Target, Mitomycin resistance protein from Actinomycetes (possibly one domain of it): MSSELSELANVGPAVAAYFDRIGVTAIAQLRGQDPVELYERMSAAHGRRLDPCLLDTVMSAVDQAEGKPARPWWHYTPDRKRLLAGTRP
Starting binder, an 89-residue minibinder: SLEALEKAVREALKRGITTAEKIVQVFMNNLMNEILEMSPEEKKKFLEGFESALERLRKIARAYGVSEKEIKKMVKEMRKGVKLVFSDD

Predicted complex (target, then binder):
Amino acid sequence: MSSELSELANVGPAVAAYFDRIGVTAIAQLRGQDPVELYERMSAAHGRRLDPCLLDTVMSAVDQAEGKPARPWWHYTPDRKRLLAGTRP
Amino acid sequence: SLEALEKAVREALKRGITTAEKIVQVFMNNLMNEILEMSPEEKKKFLEGFESALERLRKIARAYGVSEKEIKKMVKEMRKGVKLVFSDD
């Protein structure tokens, strides 16, 4: 039941499952990735747009994989809203 | 549900988690697991019950010996976090 990604802060079993569905199972796979692209792939694999709060967690996971401090996932919400507002009017 | 989040916080308090930061982390991480599957109606119901749930959590935390200073911080941070993540427009 454990995933390597579950070792990251903010990544529980539900979030790890979304990563797994798009073929991301190791922390090294997150380095250099665009969190919006990952979220969009997760939504496509799910068959519909996933709740945008998932993107907050994806942003946190990518930061952690790149050696940045683990921030609580909801601290990413303002940045996420700006990202989605700029790309999805 | 708010009930599930309240149970998670109560269990954390039983384990000796008594700082505002850690209590808020428990609450918000459990919210992440639920929010991914919430309908707009469920989000509205969550928000309608949220202030009552905060009051119950304040009383529970006090019962487990959390200081008034930490309880104030806990309530402030939970309110801030919920407002951020439920304001997705």

The binder meets the target on a surface made mostly of helices. At its center are two neighboring tryptophans, W73 and W74. Beside them lies a largely nonpolar patch formed by the target's V15, C53, L54 and T57, with Y18 at its edge. Further along are T77 and P78, then the positively charged R80 and K81. The negatively charged D51 sits in a loop on another side of the site.

The starting binder covers this surface mainly with helix 2 and helix 4. In helix 2, V24 and Q25 rest on W74, M28 lies against both tryptophans and its backbone hydrogen-bonds to W73, and M32 reaches V15, C53 and W73. I35 touches C53, L36 touches Y18 and L54, and E37 hydrogen-bonds to Y18. In helix 4, V85 contacts C53 and W73, while L84 sits against P78 and its backbone hydrogen-bonds to K81. From helix 3, K43 forms a salt bridge with the target's D51.

All structures and outcomes here are computed; the verdicts reflect how good the interface looks to a model, and no experiment stands behind them. Each trial changes the parent, meaning the best design so far.

Trial 1 is G81A, in helix 4 of the binder. The mutation is predicted to be advantageous, and the mutant becomes the parent. Glycine has no side chain and makes only slight contact with the target's W74. Alanine adds a methyl group that rests properly against that tryptophan. A likely reason for the gain is this small extra nonpolar contact with a large aromatic ring.

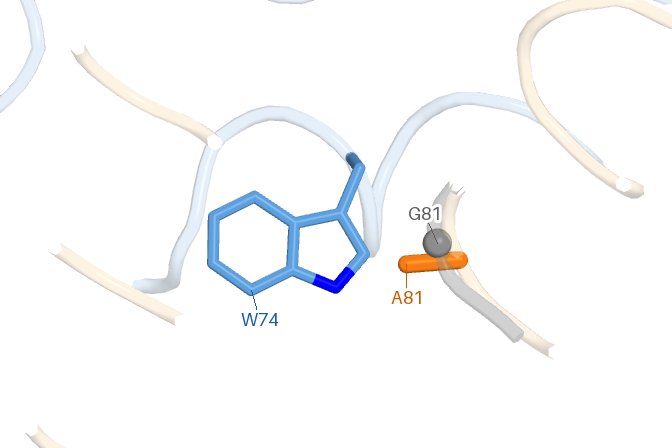
G81A beside the target's W74, with the old side chain in gray, the new one in orange and the target residue in blue. Throughout, dashed lines are the polar contacts of just the one model drawn; the text goes by what most predictions agree on, which may be fewer bonds.

Trial 2 is K72E, near the start of helix 4. The mutation is predicted to be neutral, so the parent stays. It swaps a positive charge for a negative one, but neither side chain has a lasting contact with the target. The distance from the interface probably explains why even a charge reversal matters so little here.

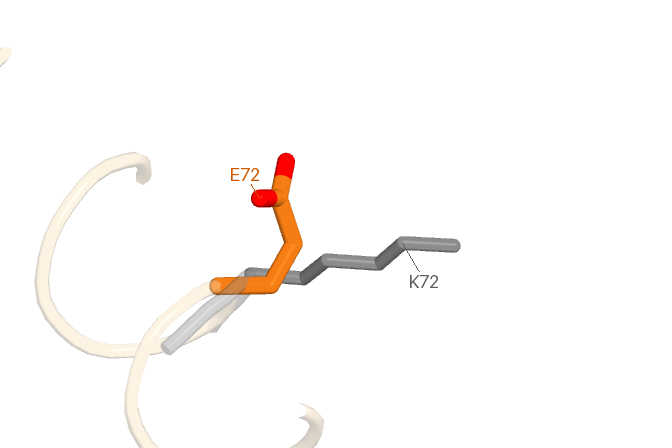
K72E, with no target residue close enough to be drawn.

Trial 3 is S52G, in helix 3. Predicted binding is unchanged, and the parent is kept. Serine makes no lasting contact with the target, and glycine makes none either. The mutation removes a small polar side chain that appears to play no part in the interface.

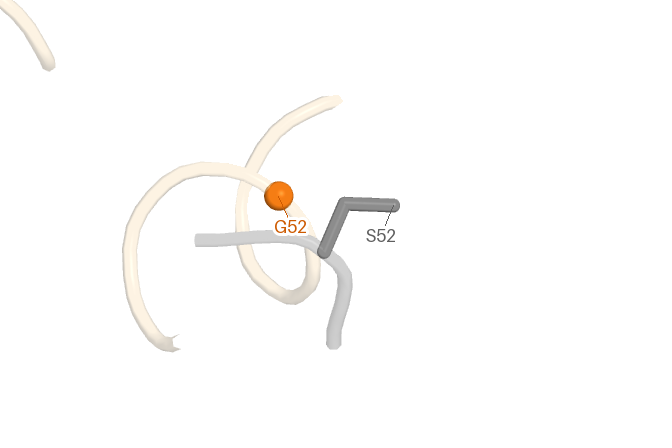
S52G, with no target residue close enough to be drawn.

Trial 4 is A81N, at the position changed in trial 1. The mutation is predicted to be tolerated but brings no improvement, so A81 remains in the parent. Asparagine still lies against the target's W74. Around it, V85 picks up a contact with T77, while V24 loses its contact with W74. The larger, polar side chain seems to offer this aromatic surface nothing that alanine lacks.

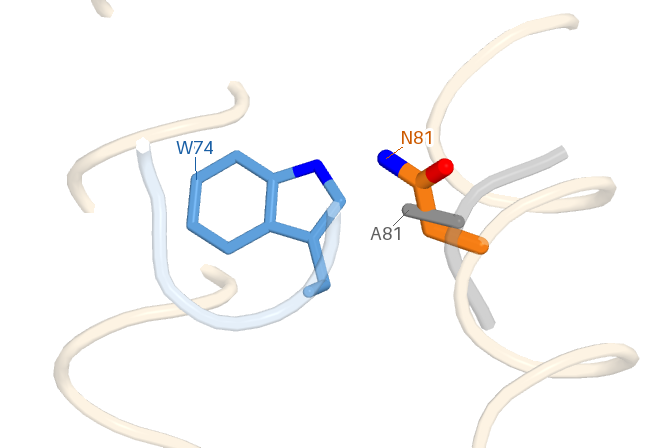
A81N beside the target's W74.

Trial 5 is M32F, in the middle of helix 2. By the model, the mutant is more likely to bind, and it replaces the parent. In the parent, M32 touches the target's C53, T57 and W73. F32 keeps all three and adds V15 and L54, so it covers more of the nonpolar patch. The probable benefit is a broad aromatic ring placed on a surface that is itself mostly nonpolar.

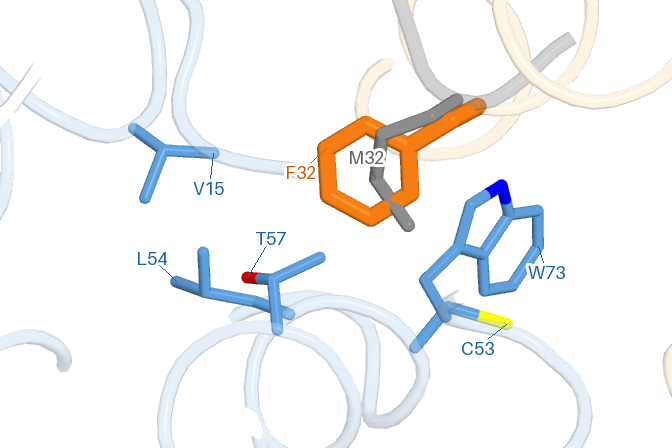
M32F among the target's V15, C53, L54, T57 and W73.

Trial 6 is M28W, one helical turn before position 32. The mutation is predicted to be strongly deleterious, and the parent stands. M28 lies against the target's W73 and W74, and its backbone hydrogen-bonds to W73. With tryptophan here, the model can no longer place the binder on the target with any confidence, so there are no new contacts to interpret. One plausible reason is size: tryptophan is much bulkier than methionine, and this spot is already crowded by two target tryptophans.

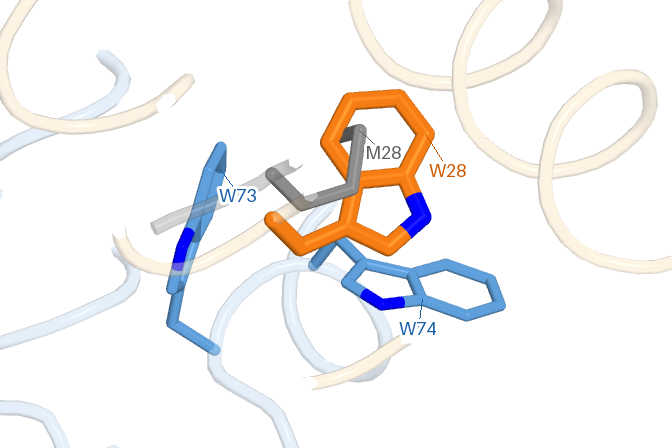
M28W beside the target's W73 and W74.

Trial 7 is L84Y, near the end of helix 4. Predicted binding is reduced, and the parent is retained. L84 touches the target's T77 and P78, and its backbone hydrogen-bonds to K81. Y84 keeps only the contact with P78; both T77 and the backbone hydrogen bond are lost. Tyrosine is larger and carries a hydroxyl, and it probably fits this small nonpolar spot less well than leucine.

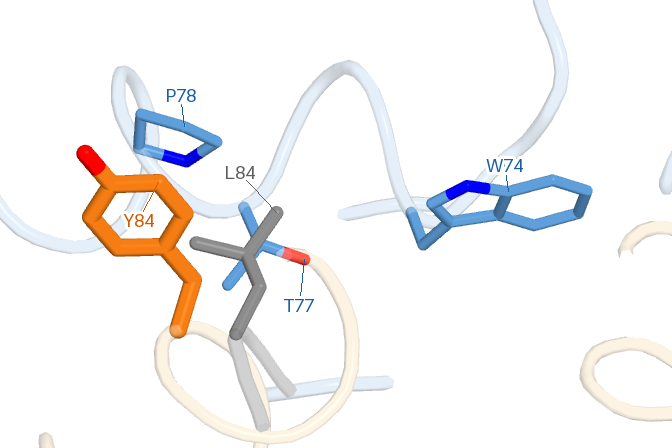
L84Y near the target's W74, T77 and P78.

Trial 8 is L84N, at the same position. This mutant, too, is less likely to bind, by the model, and the parent does not change. The backbone hydrogen bond to K81 survives this time, but the side chain no longer touches T77 or P78. Elsewhere, N29 gains a hydrogen bond to W73, which evidently does not make up the difference. The loss most likely comes from putting a polar side chain where a nonpolar one had been in contact.

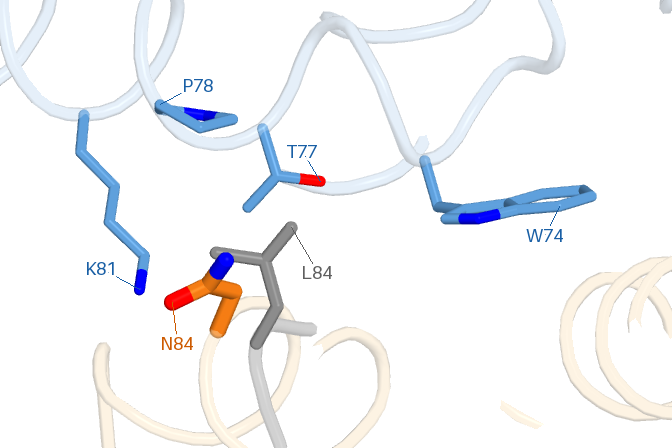
L84N near the target's W74, T77, P78 and K81.

Trial 9 is L2H, at the very start of helix 1. The mutation is predicted to be beneficial, and the mutant becomes the parent. Neither leucine nor histidine has a lasting contact with the target, so the contacts do not explain this gain. It is best treated as an observation about this design, not as a lesson about the target.

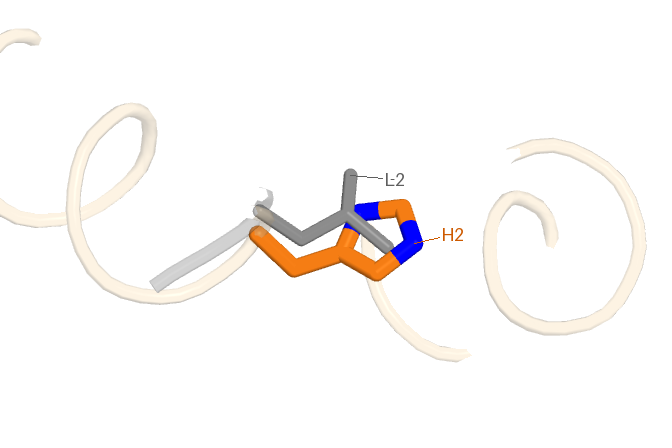
L2H, with no target residue close enough to be drawn.

Trial 10 is F32Y, which adds a hydroxyl to the ring introduced in trial 5. It is predicted to be neutral, and the parent keeps phenylalanine. Y32 still touches the target's V15, C53, T57 and W73, and it gains a hydrogen bond to T57. It gives up the contact with L54, and at the end of the chain D89 no longer lies against K81. The new polar contact may simply be offset by these losses.

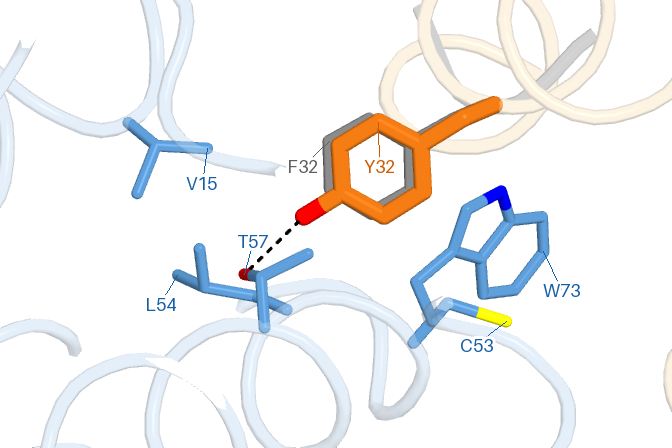
F32Y among the target's V15, C53, L54, T57 and W73.

Trial 11 is E77I, in helix 4. The model sees no real difference in binding, and the parent remains. A charged side chain gives way to a nonpolar one, yet neither has a lasting contact with the target. Being in helix 4 is evidently not enough to matter; the residue also has to face the target.

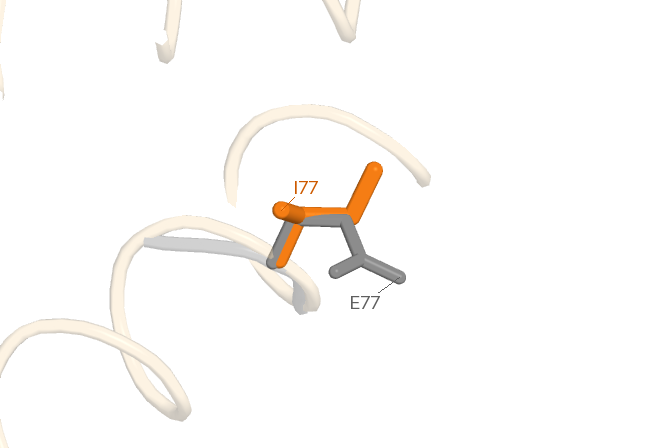
E77I, with no target residue close enough to be drawn.

Trial 12 is K7R, in helix 1. The mutation is predicted to be tolerated, without any gain, and the parent carries on. Lysine and arginine are both positively charged, and neither makes a lasting contact with the target here. So mild a change away from the interface gives little reason to expect an effect.

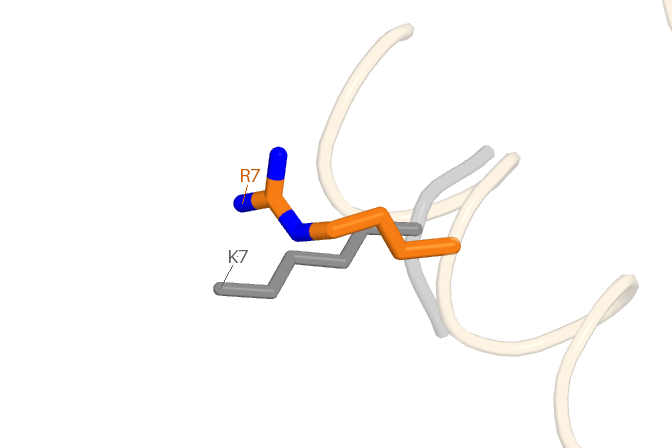
K7R, with no target residue close enough to be drawn.

Trial 13 is F32M, which puts the starting residue back at position 32. The mutation is predicted to be damaging, and F32 stays in the parent. Methionine keeps C53, T57 and W73 but loses V15 and L54, the same two contacts that phenylalanine added in trial 5. I35 gains a contact with D51 and L36 one with Y18, but the prediction still falls. The two trials agree in both directions: the aromatic ring appears to suit this patch better than methionine's flexible chain.

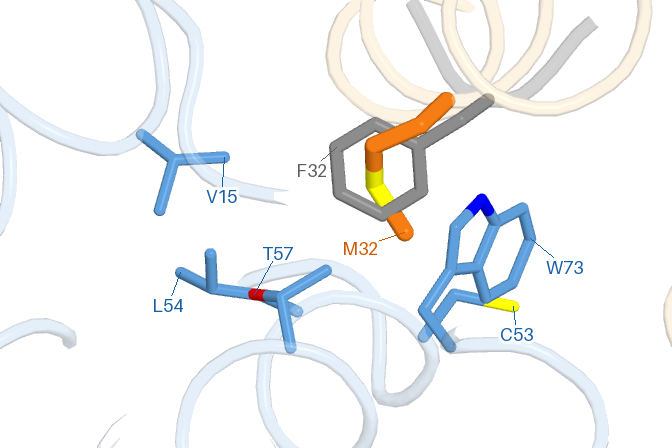
F32M among the target's V15, C53, L54, T57 and W73.

Trial 14 is L84I, a third mutation at this position. Predicted binding is unchanged, and the parent keeps leucine. I84 makes the same contacts as L84: T77, P78 and the backbone hydrogen bond to K81. Isoleucine has the same size and nonpolar character as leucine, which probably explains why it is accepted where tyrosine and asparagine are not.

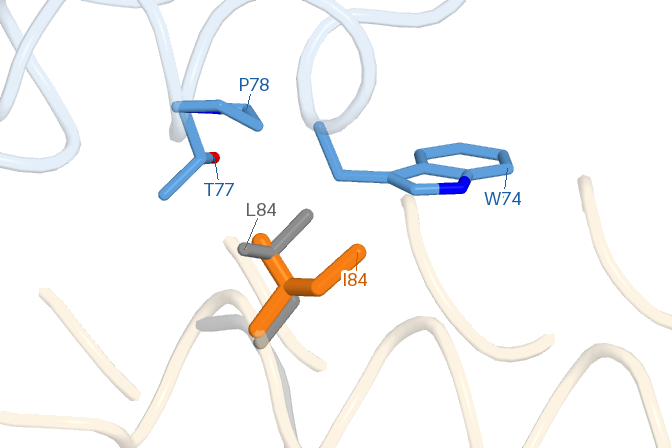
L84I near the target's W74, T77 and P78.

Trial 15 is N29R, in helix 2 next to M28. It is predicted to be neutral, and the parent is unaltered. N29 only grazes the target's N10, W73 and W74, and R29 only grazes W73. Neither side chain has much of a hold on the target, so adding length and a positive charge seems to change little.

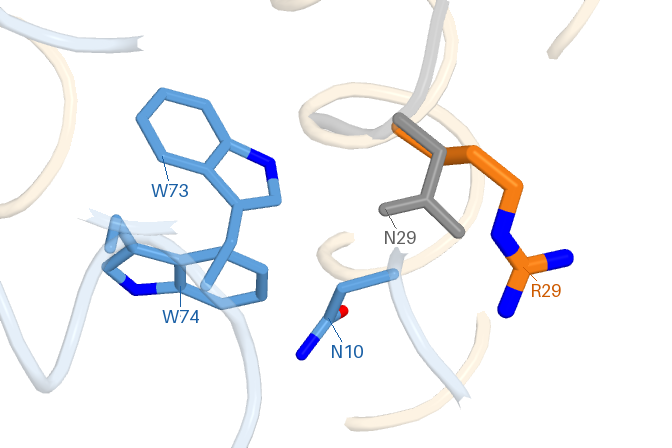
N29R near the target's N10, W73 and W74.

Trial 16 is V85L, in helix 4. The mutation is predicted to be deleterious, and the parent holds. Both side chains lie against the target's W73. With leucine, I35 gains a contact with D51 and L84 one with K81, but the backbone hydrogen bond from M28 to W73 disappears. The slightly larger side chain may disturb how its neighbors settle around W73, although the contacts alone do not prove it.

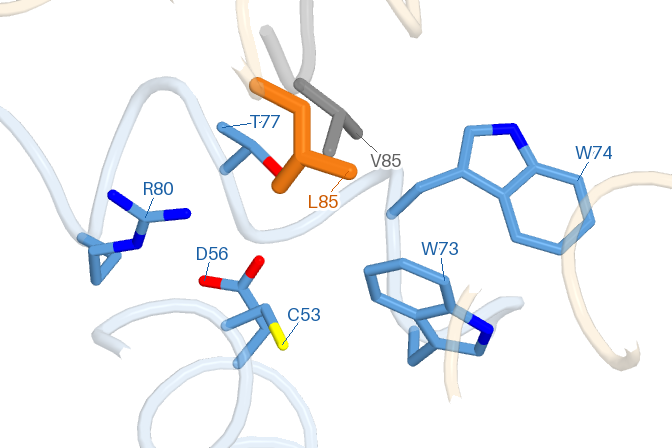
V85L near the target's C53, D56, W73, W74, T77 and R80.

Trial 17 is M28Q, back at the position tested in trial 6. It is predicted to be strongly damaging, and the parent is left as it was. As with tryptophan, the model loses any confident placement of the binder. Glutamine is close to methionine in length but polar, so here the likely problem is polarity, not bulk, against the two target tryptophans.

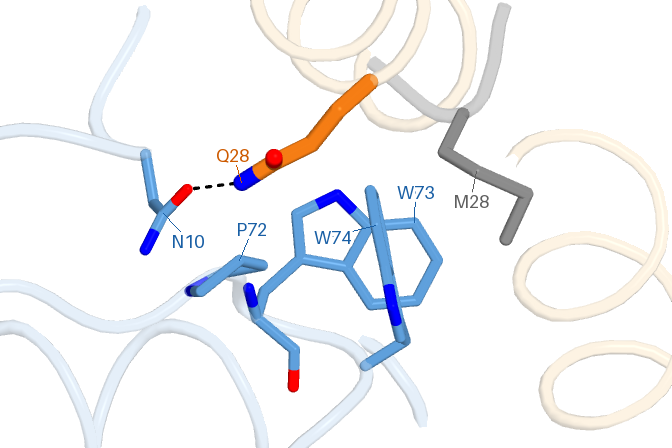
M28Q near the target's N10, P72, W73 and W74.

The best design is therefore the parent from trial 9, which carries G81A, M32F and L2H: SHEALEKAVREALKRGITTAEKIVQVFMNNLFNEILEMSPEEKKKFLEGFESALERLRKIARAYGVSEKEIKKMVKEMRKAVKLVFSDD

It is predicted to be a far better binder than the starting design, and the model is confident of its interface. Besides the contacts already described, S87 and D89 at the end of the chain both engage the target's K81, and D89 forms a salt bridge with it.

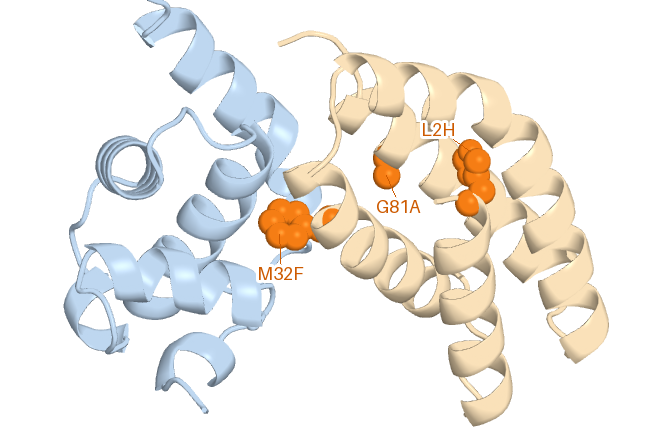
The whole final complex, with the target in pale blue, the binder in pale orange and the side chains that differ from the start shown as orange spheres.

For this target, the predictions favor a binder that covers W73 and W74 with nonpolar side chains and fills the patch beside them. Position 28 is the most sensitive one tested: methionine is favored, while bulky tryptophan and polar glutamine both cost the model its confident pose. Position 32 favors an aromatic ring, with phenylalanine and tyrosine about equal and methionine weaker. Position 84 favors a mid-sized nonpolar side chain, leucine or isoleucine, against T77 and P78; tyrosine and asparagine are best avoided. Position 85 favors valine over leucine against W73. At position 81, a small side chain on W74 is enough: alanine improves on glycine, and asparagine adds nothing further.

Charge appears useful at the edges, where K43 pairs with D51 and D89 with K81, though no trial tests either pair directly. Positions 7, 52, 72 and 77, which lie away from the target, tolerate the mutations tried and offer little to gain. L2H is the exception among the distant positions, and its predicted benefit remains unexplained.